The target was the glutathione-dependent formaldehyde-activating protein (GFA) from Alphaproteobacteria.

Target sequence: MPEAAPTPITGSCHCGAVTLTVPHAPEWVNSCNCSLCRRTGALMAYYPDGAVKVTGETRAYVWGDRTIGIHHCPVCGCLTHWRTLGEDFGKMGMNARLLDGFDPDAVEVRKVDGASW

Starting minibinder sequence: SSNLSARERVDALERYFLELKPEAAEEAPTLRRILRRLAEKHEKHVTDEKSREAFRKEAEMKIRAHFILNQIPDKEAFRRLLAFFLHLFLGQ

The predicted pose of the binder on its target:
Amino acid sequence: MPEAAPTPITGSCHCGAVTLTVPHAPEWVNSCNCSLCRRTGALMAYYPDGAVKVTGETRAYVWGDRTIGIHHCPVCGCLTHWRTLGEDFGKMGMNARLLDGFDPDAVEVRKVDGASW
Amino acid sequence: SSNLSARERVDALERYFLELKPEAAEEAPTLRRILRRLAEKHEKHVTDEKSREAFRKEAEMKIRAHFILNQIPDKEAFRRLLAFFLHLFLGQ
């Protein structure tokens, strides 16, 4: 039997002002050790650019070579997602910890050595 | 070697990426788009040593971002692809 169509999954920041909808549950998430990610604790899920619906106001932090902006809820501070700036790389990422029912012990967590790049 | 067109240089780089990272083949179209845009900038803007250095830095940044943002954590493949790019566009 073919698998059923994926079911969209929703999530939000702690205060609810920002919501996110992904087209399917992530099959894995990245735990990156880079300077930013180790401080935020985000578990990043990746989707094709445009596949994640984000509602509510977010604020972007941009640094370094200004390739991406990493967004957070300006009310409660939760890190929500990142998007590329200018150049289209075909992907975006979102903090899977915000997904309703997300259990980090029930998903493959890939450790990424971002600090060495 | 030969006088490759910008299209031929992009084609060669895409093929090399696929040789280096066959398991990341789904990311080749995104890389090709990035390389085409870099090739256009090279044609229009690279005229002296200052603009060559700016182009080198932009190319490195964007190719690195391709690997990082598309979850291809292979630094050696990145370095090899970048070296080939710089050879084809800057003669390095």

Every structure and every effect on binding described here was predicted by computation, and none was measured.

The first candidate carried P73F, and predicted binding improved. In a binder loop, P73 had only grazed target W117, whereas the phenylalanine lay against both V112 and W117 of the target. The added nonpolar contact probably outweighed the loss of a hydrogen bond from binder N70 to the backbone of target F89. This candidate became the parent, the best design so far and the basis for further replacements.

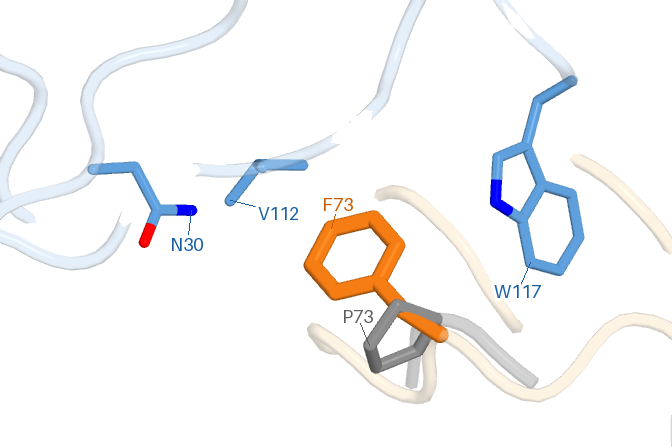
P73F is shown near target N30, V112 and W117, with the old side chain in gray, the new one in orange and target residues in blue. Here and below, any dashes link polar atoms that lie close in one sampled model; the description keeps to bonds found in a majority of the models.

I72G, in the same loop, reduced predicted affinity and was not kept. The isoleucine had made only marginal contact with target W117, yet the glycine variant could not be placed on the target with confidence. Direct contacts explained little here, although glycine may have loosened the loop that presented binder F73.

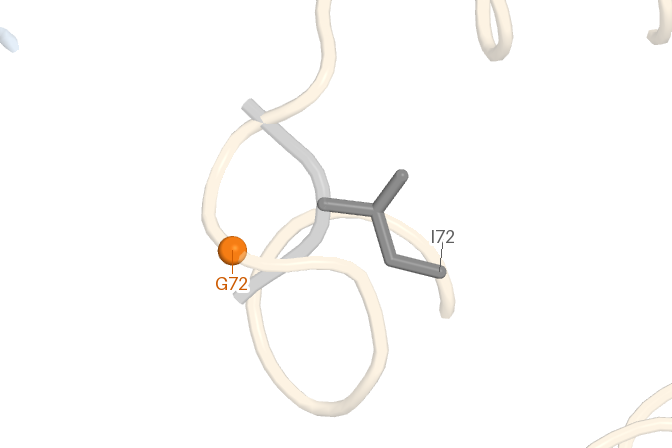
The site of I72G is shown, with no target residue close enough to be drawn.

With R64S, in helix 3 of the binder, predicted affinity decreased and the parent was retained. The arginine had rested against target W117, while serine made no persistent contact with the target. Serine was probably too short to reach the indole ring.

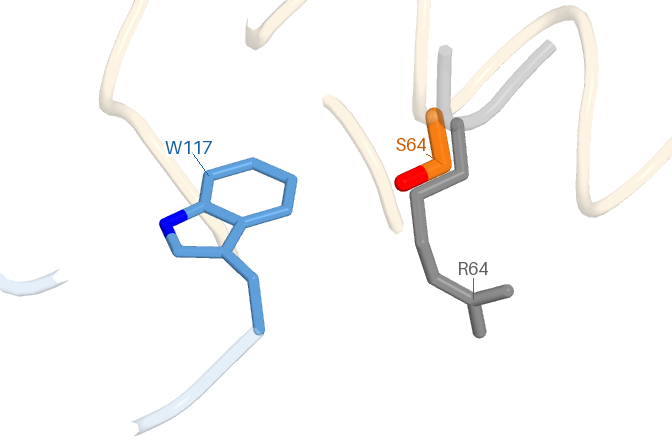
R64S is shown beside target W117.

The next candidate, A65R+I68R, was expected to reduce affinity greatly and was discarded. In helix 3 of the parent, A65 had contacted target F89 and binder I68 had contacted target W117. With both arginines present, no reliable binding arrangement emerged. Large, charged side chains may have fitted poorly against these aromatic residues, but the effects of the two replacements could not be separated.

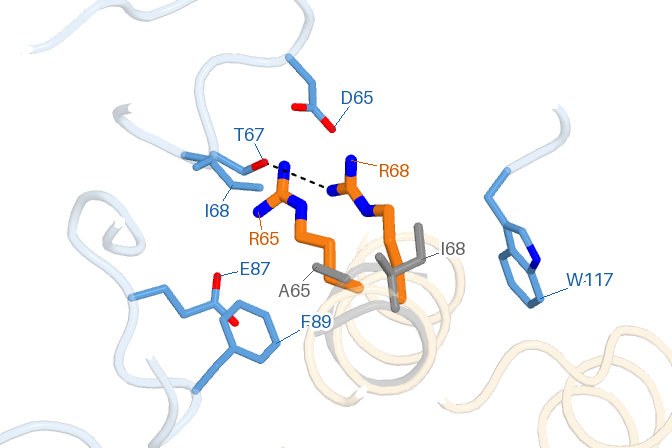
A65R+I68R is shown with target D65, T67, I68, E87, F89 and W117.

F67D, also in helix 3, sharply reduced predicted binding and was rejected. Binder F67 had been part of the group of side chains around target W117, and the aspartate variant gave no dependable model of the complex. A short carboxylate was probably a poor substitute for an aromatic ring against the largely nonpolar tryptophan.

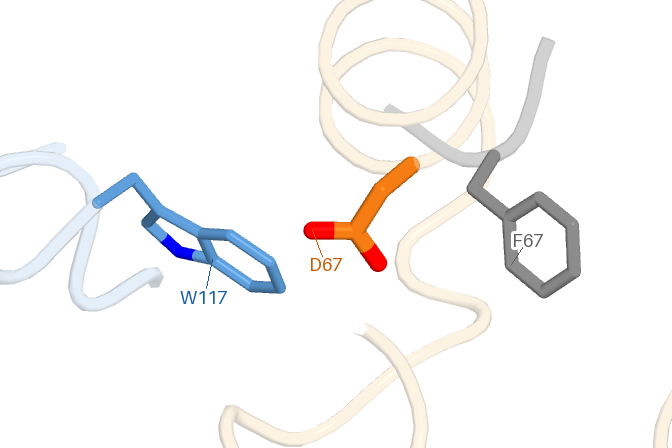
F67D is shown next to target W117.

H66F, at the preceding position, was expected to enhance affinity. In the parent, the histidine had only brushed target F89, whereas phenylalanine settled against that ring. A less polar side chain may have suited this aromatic neighborhood better. The candidate became the parent, which now carried P73F+H66F.

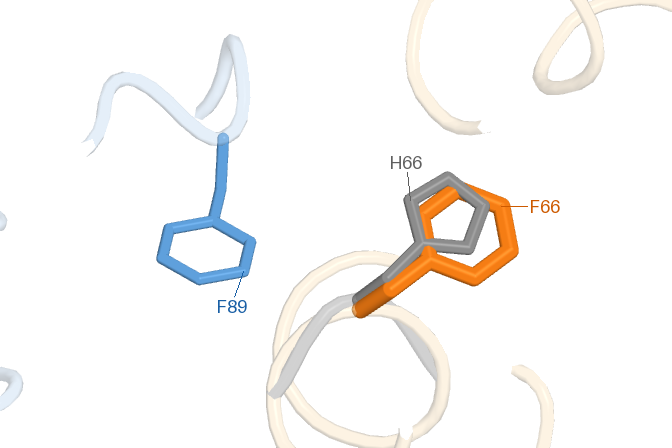
H66F is shown alongside target F89.

M61Y left predicted binding essentially unchanged and was not adopted. The helix 3 methionine had contacted target D65, and tyrosine extended this contact to target T67. Salt bridges also appeared from binder K41 to target E87 and from binder K62 to target D65, but binder E58 came close to the similarly charged target E87. These gains and the repulsion may have offset each other.

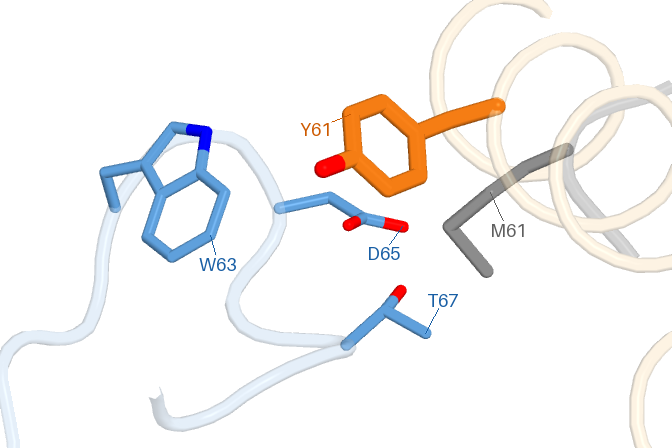
M61Y is shown with target W63, D65 and T67.

With F66T, predicted affinity stayed about the same, and the parent kept F66. Threonine scarcely reached target F89, so the phenylalanine's contact with that ring appeared dispensable. The earlier gain at this helix 3 position may therefore have owed more to removing histidine than to adding aromatic packing, though the contacts did not settle the matter.

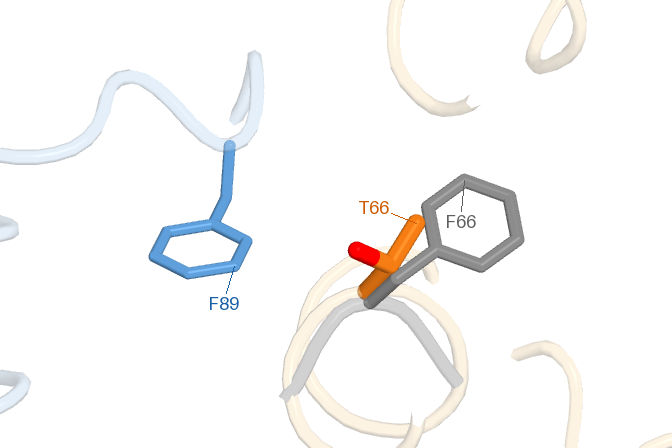
F66T is shown beside target F89.

L69E caused a large decrease in predicted affinity and was dropped. From helix 3, the leucine had nestled against target I68, W82 and F89, and the glutamate variant had no confidently modelled position on the target. Burying a carboxylate in this hydrophobic patch would probably have stripped it of water without supplying a charged partner.

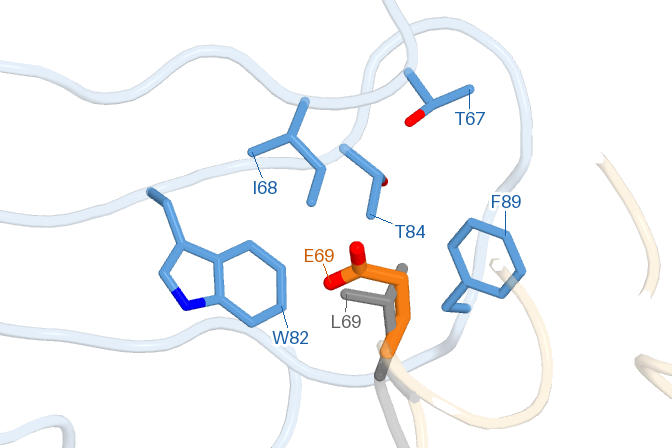
L69E is shown among target T67, I68, W82, T84 and F89.

R37D, in helix 2 of the binder, was expected to hurt binding and was not carried forward. The arginine had formed a salt bridge with target E87, whereas aspartate put a negative charge near the same glutamate. The switch from attraction to repulsion was the likely cause.

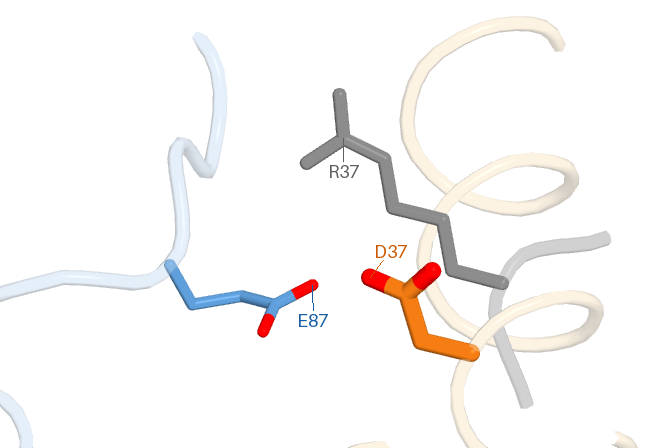
R37D is shown near target E87.

The candidate A65K+Q71G greatly improved predicted binding. In helix 3, A65 had contacted only target F89. Lysine kept that contact, lay along and hydrogen-bonded to target T67, and formed a salt bridge with target D65. Its hydrocarbon stem and charged tip appeared well matched to a site where an aromatic ring bordered polar and acidic groups. In the binder loop, Q71 had contacted target W28 and Y46 and hydrogen-bonded to target N30, while glycine retained only a bond to N30, made through its backbone.

Elsewhere, binder E27 and N70 gained packing against target K91, and binder F73 reached target G114. Binder M61 and F66 lost their packing against target D65 and F89, respectively, and N70 lost a hydrogen bond to K91. The lysine contacts offered a plausible explanation, but neither replacement was tested alone. Both passed into the new parent, alongside P73F+H66F.

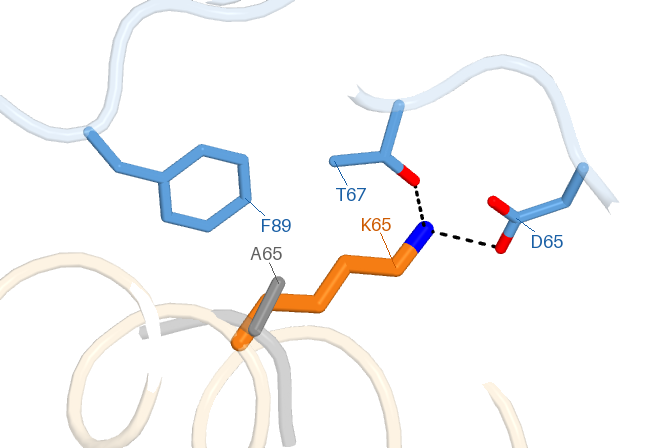
A65K is shown with target D65, T67 and F89.

Predicted affinity fell steeply with N70Y, which was set aside. At the end of helix 3, the asparagine had hydrogen-bonded to the backbone of target F89 and leaned on target K91. Tyrosine contacted both residues and bonded to both backbones. In helix 2, however, binder E27 lost its packing against K91, and binder R33 lost its salt bridge and backbone hydrogen bond to target D88. The bulkier ring may have made its local gains by displacing helix 2 from the target.

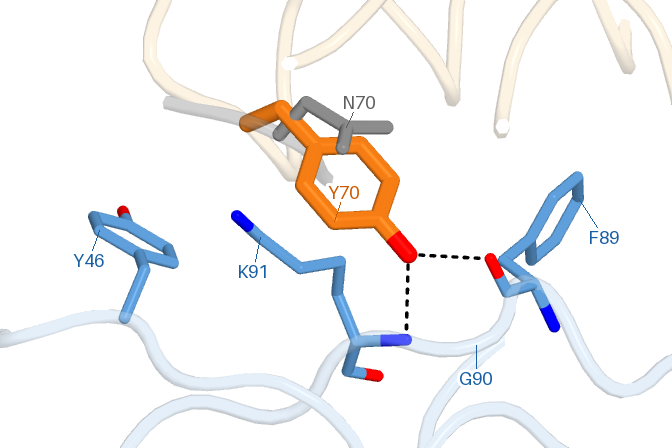
N70Y is shown with target Y46, F89, G90 and K91.

L69M was expected to reduce affinity substantially, so the parent stood. Methionine preserved the leucine's contacts with target I68, W82 and F89 and added target T84, so the contacts did not account for the loss. The patch may have favored the compact branched shape of leucine over a longer, more flexible chain.

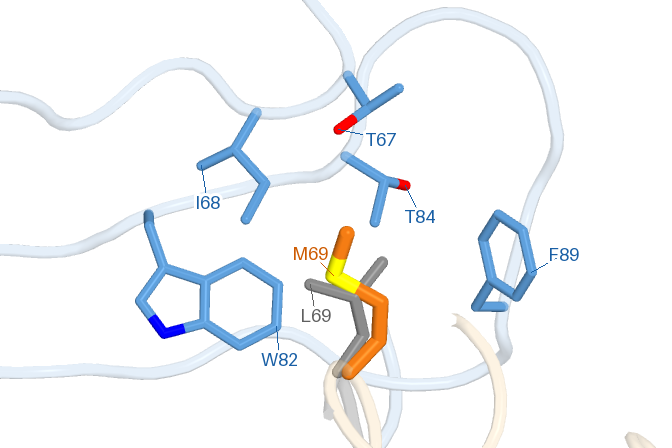
L69M is shown among target T67, I68, W82, T84 and F89.

With F66N+I68A, both in helix 3, predicted binding was much reduced and the parent was again retained. Binder position 66 had little contact with target F89 either before or after the change. Binder I68 had pressed against target W117, whereas alanine only skimmed W117 and target Y46. Binder T30 gained contact with target K91 and the backbone of binder R64 bonded to W117, but binder E27 no longer packed against K91 and binder R33 lost its links to target D88. Since threonine had been tolerated at position 66 in an earlier parent, the loss of isoleucine was the more likely cause, although no candidate isolated it.

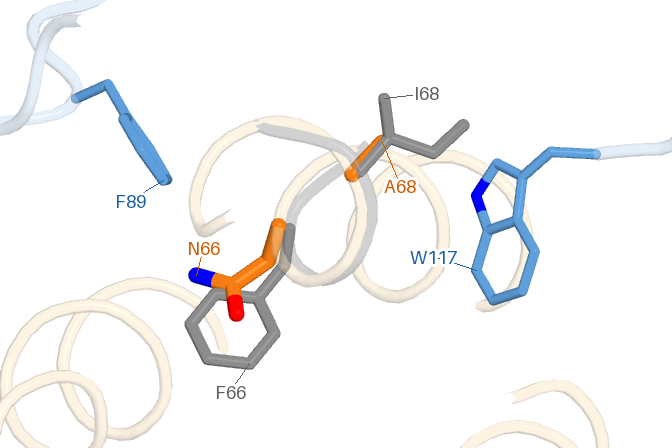
F66N+I68A is shown with target F89 and W117.

L69I+F73H lowered predicted affinity by a wide margin and was not kept. Isoleucine in helix 3 retained the leucine's contacts with target W82 and F89 but exchanged target I68 for Y46 and K91. In the loop, histidine kept the contact with target V112 and lost those with G114 and W117, instead touching target R110 and hydrogen-bonding to target N30 and the K111 backbone. Binder K62 gained contact with target F89, and binder I68 with target N30 and V112. In helix 2, E27 and T30 lost their packing against target K91 and F89, respectively, and R33 lost its bond to the target D88 backbone. The pattern suggested a shifted, less favorable fit that could not be assigned to either replacement alone.

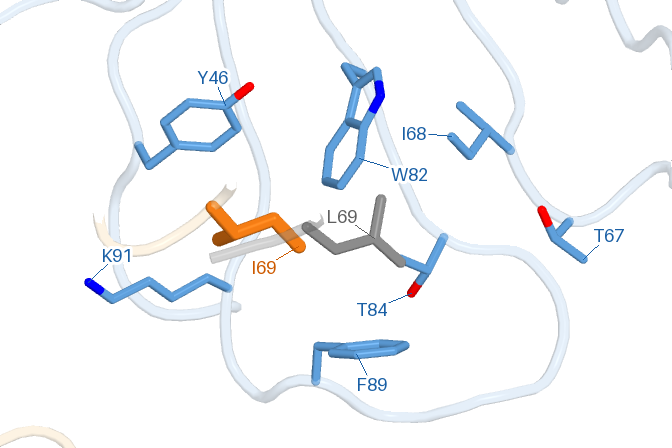
L69I is shown with target Y46, T67, I68, W82, T84, F89 and K91.

R64K made no appreciable difference to predicted binding, and the parent kept its arginine. Lysine lay against target W117 as arginine had. Together with the serine result, this suggested that a long side chain was useful at this helix 3 position, possibly helped by a positive charge near the aromatic ring.

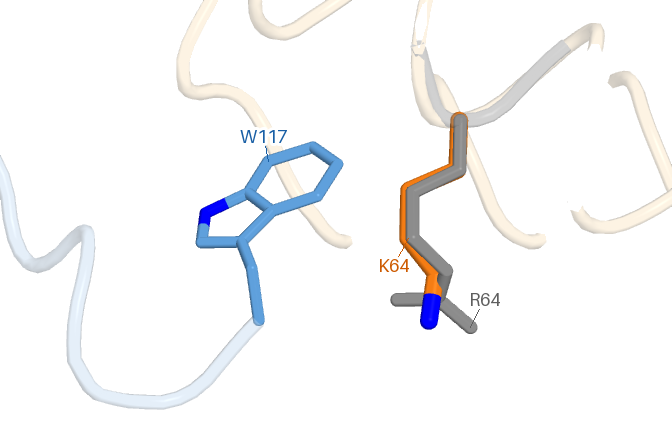
R64K is shown beside target W117.

The best design overall carried A65K+H66F+Q71G+P73F, and its predicted binding was greatly improved over the start, with a confidently modelled interface.

Final sequence: SSNLSARERVDALERYFLELKPEAAEEAPTLRRILRRLAEKHEKHVTDEKSREAFRKEAEMKIRKFFILNGIFDKEAFRRLLAFFLHLFLGQ

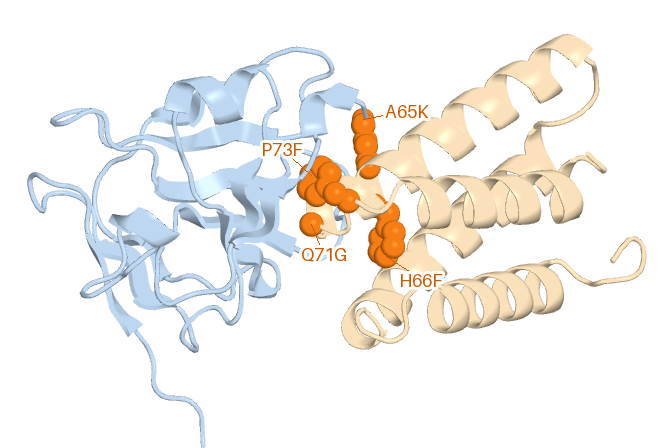
The whole final complex is shown with the target in pale blue, the binder in pale orange and the side chains that differ from the start as orange spheres.

The predictions favored a binder that covered two nonpolar regions of the target. Around target W117, they favored aromatic side chains at binder positions 67 and 73, a long arginine or lysine at 64 and probably a bulky aliphatic residue at 68, with binder K75 and F78 adding contacts that were never varied. At the patch formed by target I68, W82 and F89, leucine at binder position 69 was preferred to every alternative tried, even methionine. Nearby, positive binder residues met acidic target residues: R33 paired with D88, R37 and K62 with E87, and K65 with D65. Lysine at 65 was favored in combination with glycine at 71, and asparagine at 70 was much preferred to tyrosine, while binder positions 61 and 66 were more permissive.

The predictions argued against acidic residues at binder positions 37, 67 and 69, arginines at 65 and 68 together, and cutting back the side chains at 64 or 72. They also disfavored candidates that gained new contacts while helix 2 lost contacts with target D88 and K91.